Designing a minibinder against a TfoX/Sxy family protein

The starting design was a helical minibinder of 77 residues, laid across the strands and loops of a TfoX/Sxy family protein from a Chloroflexota bacterium. All structures and effects on binding described here came from prediction, and none was measured.

Target: MPREMPKFTKTPPEVVAAFDGASPARSDIARKTMFSYPALFVNGNMFAFTFGPKIAVRLDETGRAKATKAGARRFEPMPGRPMGEYVEVPAKDMKGASLKRWIADGLAYAETLPAKTAKTKKTASKNTSKKANK

Starting binder: DLEEEYRLLPENPVEVIRYVRERLGHYPLSPRQRPLVDEIADVAENAEDEEMLLLAVAVAFMLLREVRREARRAAAQ

Co-folded model of the target and the binder:
Amino acid sequence: MPREMPKFTKTPPEVVAAFDGASPARSDIARKTMFSYPALFVNGNMFAFTFGPKIAVRLDETGRAKATKAGARRFEPMPGRPMGEYVEVPAKDMKGASLKRWIADGLAYAETLPAKTAKTKKTASKNTSKKANK
Amino acid sequence: DLEEEYRLLPENPVEVIRYVRERLGHYPLSPRQRPLVDEIADVAENAEDEEMLLLAVAVAFMLLREVRREARRAAAQ
């Protein structure tokens, strides 16, 4: 078992800047923080985030296979536990046009996902499906 | 050893978070750490997908490592 248990580190400022500079300029993309790490959401679905010194991007199965051929690894927040649909952006691609492409690919996948209601107040599940009342 | 603790825990991430939160309760938490623990708890109680739970597990272990190191440093002074 590797001795690579991650320690809690802030994302380096240059990585945050690269991540934000690579984020698409769209009003329907929400930038939030998760555990103090920057993250991007579209329609309530997360598709990219920083985690310590790393960046992870959400891809479908075909996108993950392609990313693996391009040298990416599955994102493992803990050693030996890959996190589902996420891949770790390779170190060589962590800025500029390469990072923009990775994040754009994640966005393209996330746009195909059903919208999620954010976990807000746990109001009773009243009938919020108002008929189209236009 | 924290890595060994992690390997010996059950596969259920909610149970793992409970284990780590219990251990975190033995340490003083800084103003930066306290909101992170609250967020971990919120994810453990409300997350609908396992990916978010795995992220919370990772952060919980990173915090436990951090507070234990801080406690060791304080004891050495």

The binder's fourth helix ran over a hydrophobic surface that included target Phe35, Phe49, Phe51 and Met78. Its third helix rested against target Phe8, Met34 and Phe35, while its first reached the target's N-terminus. Each new design was built on, and compared with, the best so far, called the template.

1. Due to R32Y, L36W and V43N, the predicted interaction was severely undermined. Arg32 had rested on target Phe8, but the tyrosine found no steady partner. Trp36, in the third helix, kept the leucine's contacts and reached target Tyr37, yet binder Ile40 and Leu55 came away from target Phe35. The larger ring may have disturbed its neighbours' packing. The template stayed.

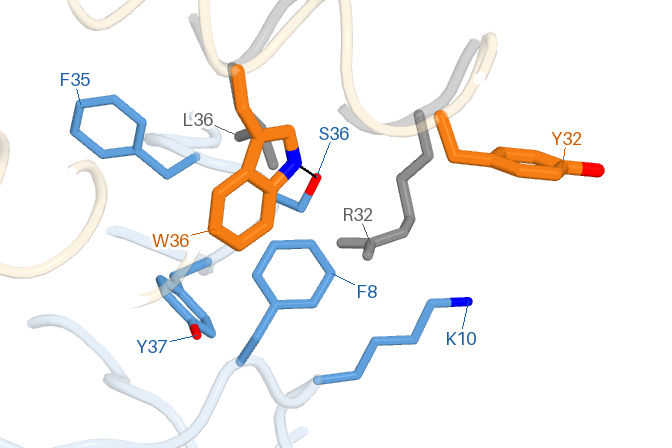
L36W and R32Y near target Phe8, Phe35 and Tyr37, with old side chains gray, new ones orange and target residues blue. Each close-up shows one of several predicted models, with close polar atoms joined by dashes; the text follows the consensus of the predictions, so the two can differ.

2. E11Q, E39A and E51K appeared detrimental to predicted binding and were dropped. Gln11 gained a hydrogen bond to target Arg81, but Ala39 lost the glutamate's bond to the backbone of target Phe35. Lys51, at the start of the fourth helix, gave up a bond to the backbone of target Glu85 and brought positive charge near target Arg58. Either lost bond could have mattered.

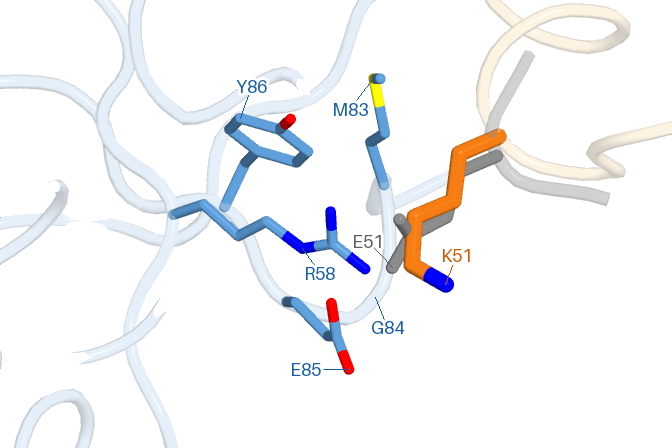
E51K beside target Arg58, Met83, Glu85 and Tyr86.

3. Bearing E51D, V57I and F61M, the binder was predicted to bind more strongly. The shorter Asp51 hydrogen-bonded to the backbone of target Gly84 as well as Glu85, as suits a carboxylate facing a loop's amide groups. Along the same helix, Ile57 reached target Met78, where valine had made no steady contact, and Met61 added target Met5. The credit could not be divided, and all three swaps entered the new template.

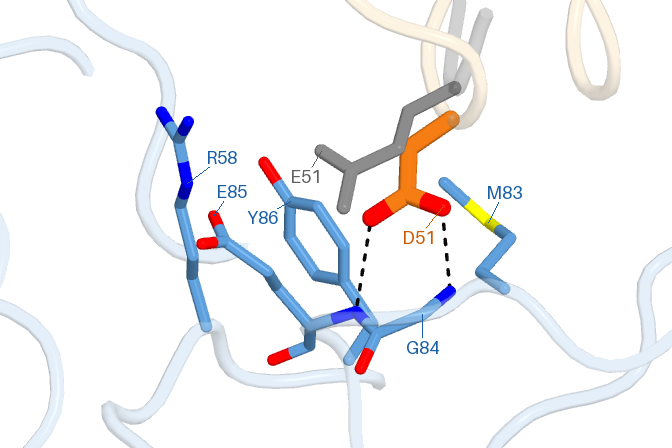
E51D at the target loop holding Met83, Gly84 and Glu85.

4. With E3R, A58W and M62I, the modelled interaction was undermined, so the template was kept. In the first helix, Arg3 forfeited the glutamate's salt bridge to target Arg3. Trp58 touched more of the target than alanine had, but Ile62 lost target Pro6 and Phe51, and binder Leu54 left target Pro77. The tryptophan perhaps crowded a closely fitted stretch.

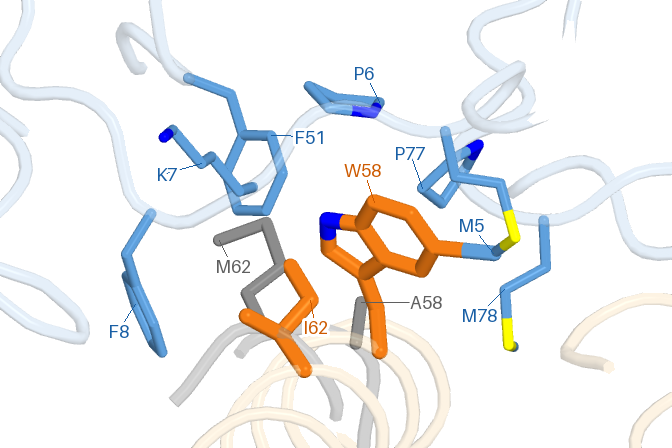
A58W and M62I among target Met5, Pro6, Phe8, Phe51 and Met78.

5. E39F, N46V and M62L appeared highly detrimental to predicted binding and were discarded. Leu62 preserved the methionine's contacts and added target Met78, while Val46 lost touch with target Lys122. Phe39 could lie against target Met34 and Phe35, but its ring could not replace the hydrogen bond to the backbone, a plausible source of the loss.

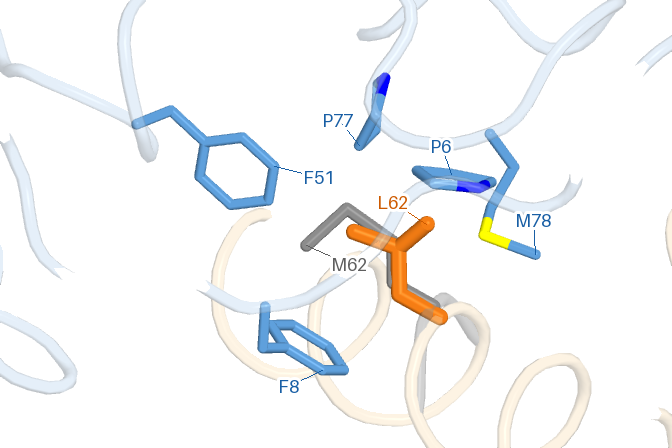
M62L near target Pro6, Phe8, Phe51 and Met78, with the old binder laid onto the new pose.

6. Carrying Y6F, L9P and E48D, the binder was expected to bind with about the same strength, and the template stood. Tyr6 had lain along target Met5, Met78, Pro79 and Arg81, and Leu9 on Met78; neither replacement held a steady contact. In the loop before the fourth helix, Asp48 formed a salt bridge with target Lys116. Either this compensated, or the lost contacts were worth little.

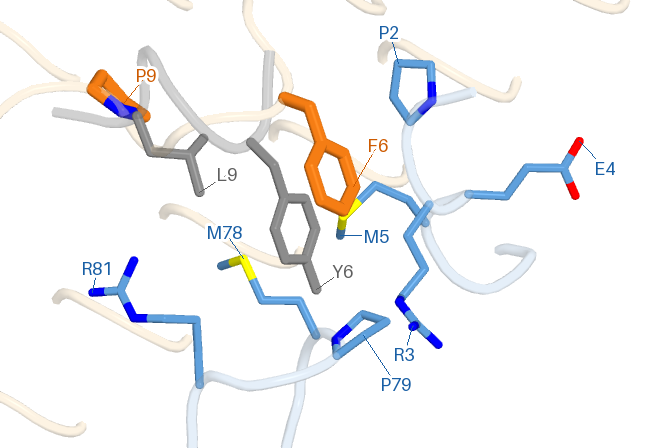
Y6F and L9P near target Met5, Met78, Pro79 and Arg81.

7. Due to L9F, E39L and L63R, the computed interaction was greatly weakened, and none was retained. Phe9 lost target Met78. Arg63 stayed on target Phe8 and bonded to target Ser36, though binder Leu36 came off Phe8. Leu39 still touched target Phe35, but here was another hydrophobic replacement unable to bond to its backbone.

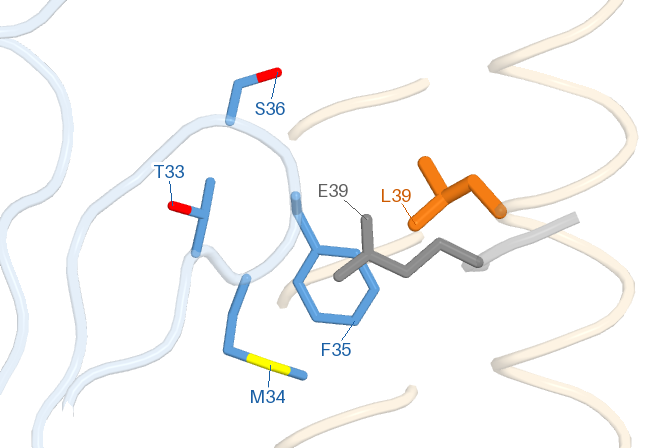
E39L beside target Thr33, Met34, Phe35 and Ser36.

8. E3R, L54F and E66K appeared unfavorable for predicted binding, leaving the template in place. Arg3 again gave up the salt bridge, while Lys66 settled against target Phe8. Leu54 had fitted against target Pro77, Arg81 and Met83, whereas phenylalanine kept only Arg81. A flat, rigid ring may have suited this loop less well than a branched chain.

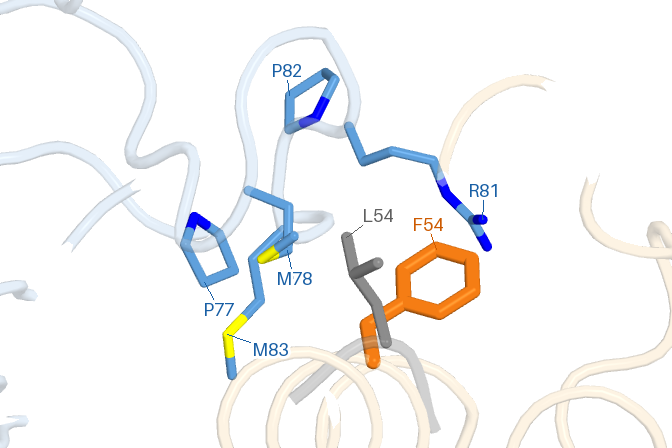
L54F against target Pro77, Arg81 and Met83.

9. Bearing L36Y, E39Y and E48R, the binder was predicted to bind far less strongly, and the design was set aside. Tyr36 added a hydrogen bond to target Ser36, but Tyr39 lacked the bond to the backbone of target Phe35, and binder Val43 left that residue. Arg48 found no steady partner. The third helix seemed a poor home for extra aromatic bulk.

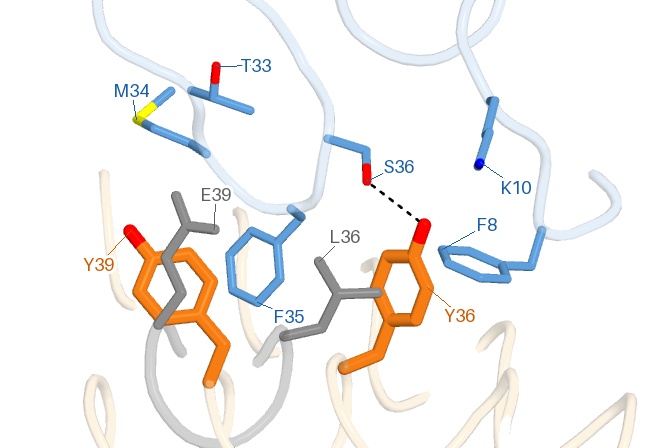
L36Y and E39Y near target Phe8, Met34, Phe35 and Ser36.

10. With E39I, D51P and A56L, the predicted interaction was badly undermined, and the template remained. The binder could not be placed with confidence, so its new contacts were unknown. Isoleucine and proline removed the carboxylates that had bonded to the backbone of target Phe35, Gly84 and Glu85. That may have sufficed, although the larger Leu56 near target Phe35 could also have contributed.

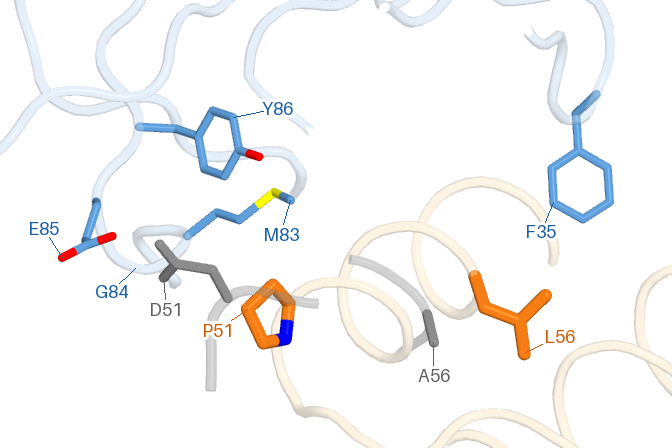
D51P and A56L with target Phe35, Gly84, Glu85 and Tyr86.

11. L36G, N46Q and R65V appeared very damaging to computed binding and were rejected. Gly36 lost the leucine's packing on target Phe8 and Phe35, and glycine also tends to loosen helices. Val65, late in the fourth helix, lost the arginine's bond to the backbone of target Met5 and its contact with target Lys7. Gln46 let go of target Lys122.

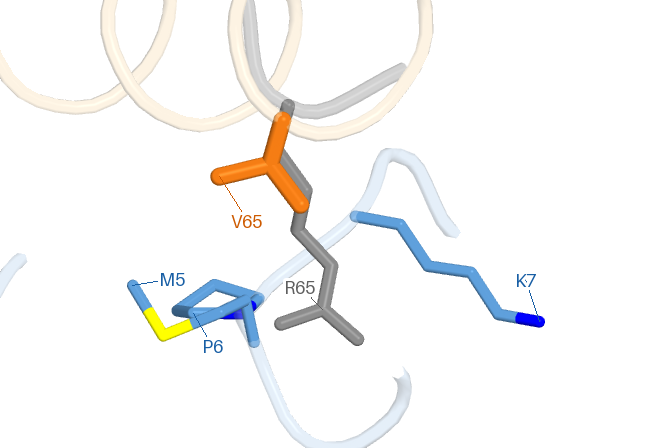
R65V beside target Met5, Pro6 and Lys7.

12. Given N46Q, L63A and R69Q, the binder was modelled as binding with roughly unchanged strength, so the template held. Ala63 still reached target Phe8, and Gln69 removed a positive charge from beside target Lys7. Gln46 again lost target Lys122, this time without evident cost, which suggested that the previous design had suffered mainly at binder position 36 or 65.

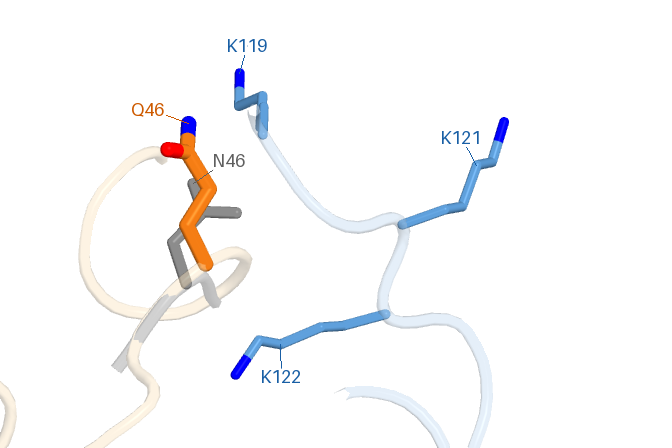
N46Q near target Lys119, Lys121 and Lys122.

13. Under E48D, L54E and A56T, the predicted interaction was essentially undisturbed, and the swaps were not adopted. Glu54 traded the leucine's packing on target Pro77 and Met83 for a salt bridge to target Arg81. Asp48 again paired with target Lys116, and Thr56 met target Phe35. The new charge pairs may simply have balanced the lost hydrophobic contact.

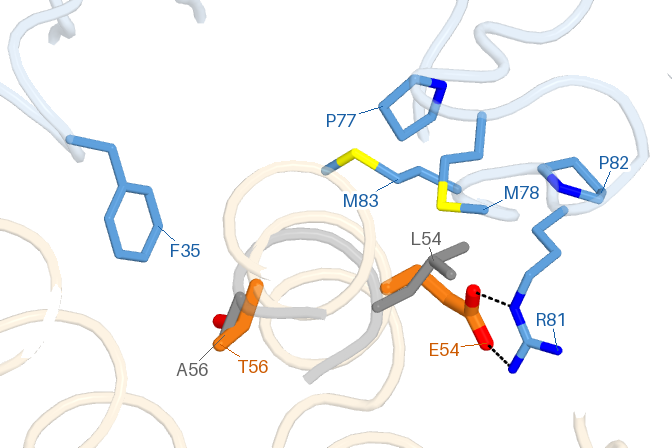
L54E and A56T with target Phe35, Pro77, Arg81 and Met83.

14. E48S, A58M and R69E appeared detrimental to modelled binding, and the template was unchanged. Ser48 only grazed target Lys116, and Glu69 had no steady partner. Met58 added target Pro6, but binder Tyr6 lost its bond to target Pro79, and binder Asp49 its salt bridge to target Arg58. As with tryptophan, a larger residue at binder position 58 may have displaced contacts elsewhere.

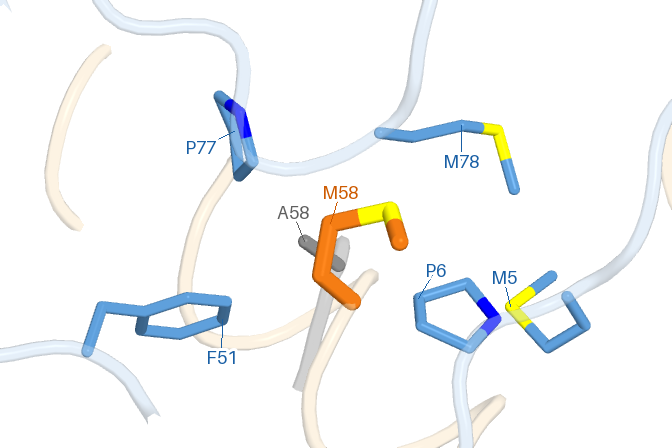
A58M among target Pro6, Phe51, Pro77 and Met78.

15. Bearing Y6F, L9P and D51N, the binder was expected to bind less strongly and went no further. Phe6 and Pro9 again made no steady contacts. They had been tolerated in design 6, albeit alongside E48D, so suspicion fell on Asn51. It kept the bond to target Gly84 but lost the bond to Glu85 and the packing on Tyr86, suggesting that this loop preferred a carboxylate.

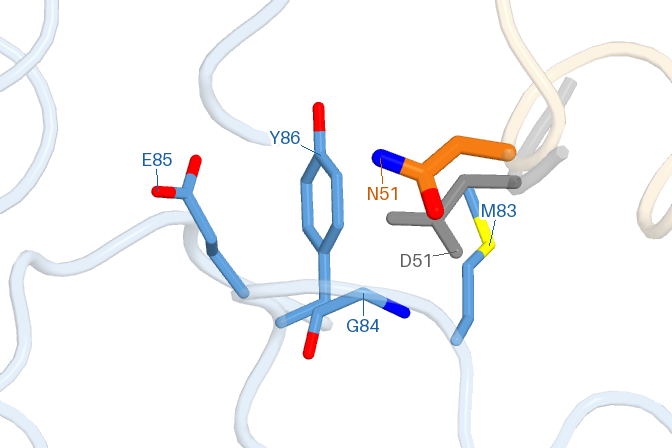
D51N beside target Met83, Gly84, Glu85 and Tyr86.

16. Due to L54I, L55F and M62A, the predicted interaction was reinforced, and this design became the template. Leu55 had touched target Phe35, Phe49 and Phe51; phenylalanine kept these and extended to Met34, Tyr37, Met46 and Met83. Its ring seemed to fill this pocket of aromatics and methionines more completely. Ile54 added target Pro82, and the small Ala62 gave up target Phe51 but gained Lys7. Binder Tyr6, Pro10 and Glu11 also formed hydrogen bonds to target Arg81.

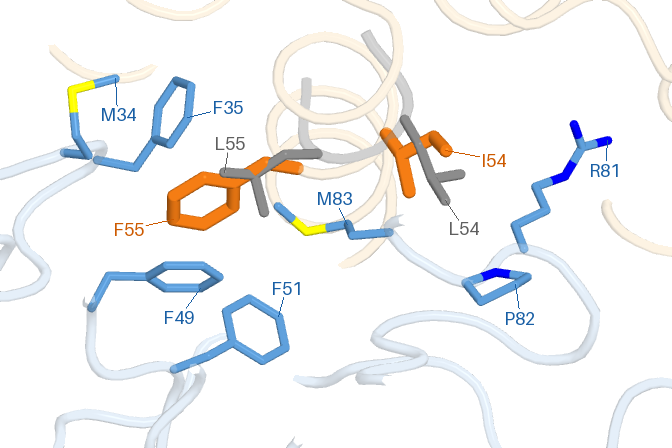
L55F and L54I with target Met34, Phe35, Phe49, Phe51, Pro82 and Met83.

17. L24M, N46R and F55L appeared detrimental to predicted binding and were not kept. Binder positions 24 and 46 had little or no target contact before or after. Leu55, however, lost target Met34, Tyr37 and Met46, while binder Tyr6 and Glu11 lost their bonds to target Arg81. This supported a real contribution from Phe55, without fully isolating it.

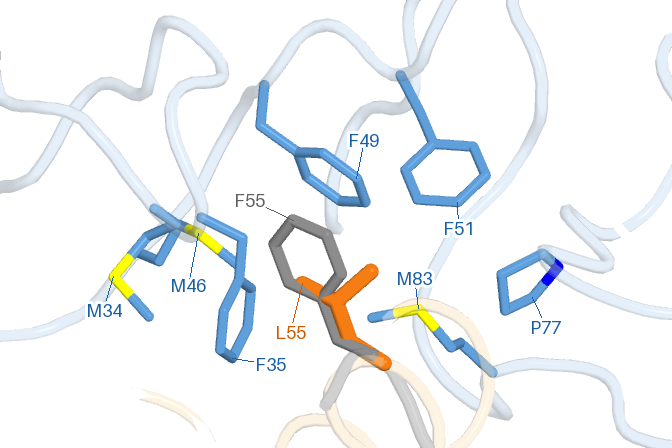
F55L among target Met34, Phe35, Met46, Phe49 and Phe51.

The best overall was design 16, which carried E51D, L54I, L55F, V57I, F61M and M62A, all in the fourth helix. It was predicted to bind better than the start, with a confidently modelled interface.

Final binder: DLEEEYRLLPENPVEVIRYVRERLGHYPLSPRQRPLVDEIADVAENAEDEDMLIFAIAVAMALLREVRREARRAAAQ

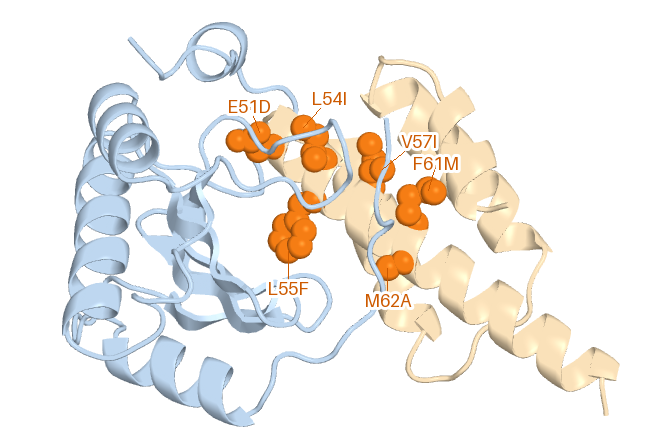
The whole final complex, with the target pale blue, the binder pale orange and side chains that differ from the start as orange spheres.

For this target, the predictions favored a hydrophobic helix with polar anchors beside it. At the centre they favored phenylalanine at binder position 55, in the pocket around target Phe35, Phe49 and Phe51. Around it, the best design had isoleucine at 54 and 57 against the target loop from Pro77 to Met83, methionine at 61, and small alanines at 58 and 62. The favored anchors were binder Asp51, on the backbone of target Gly84 and Glu85, and binder Glu39, on that of target Phe35. Binder Leu36 and Arg65 also seemed worth keeping, whereas extra salt bridges at the rim brought no clear gain.

Because swaps always came in groups, the things to avoid remained inferences. The predictions disfavored designs with a hydrophobic residue at binder position 39, no carboxylate at 51, an aromatic or glycine at 36, a ring at 54, a bulky side chain at 58, or arginine at 3, facing the target's own Arg3.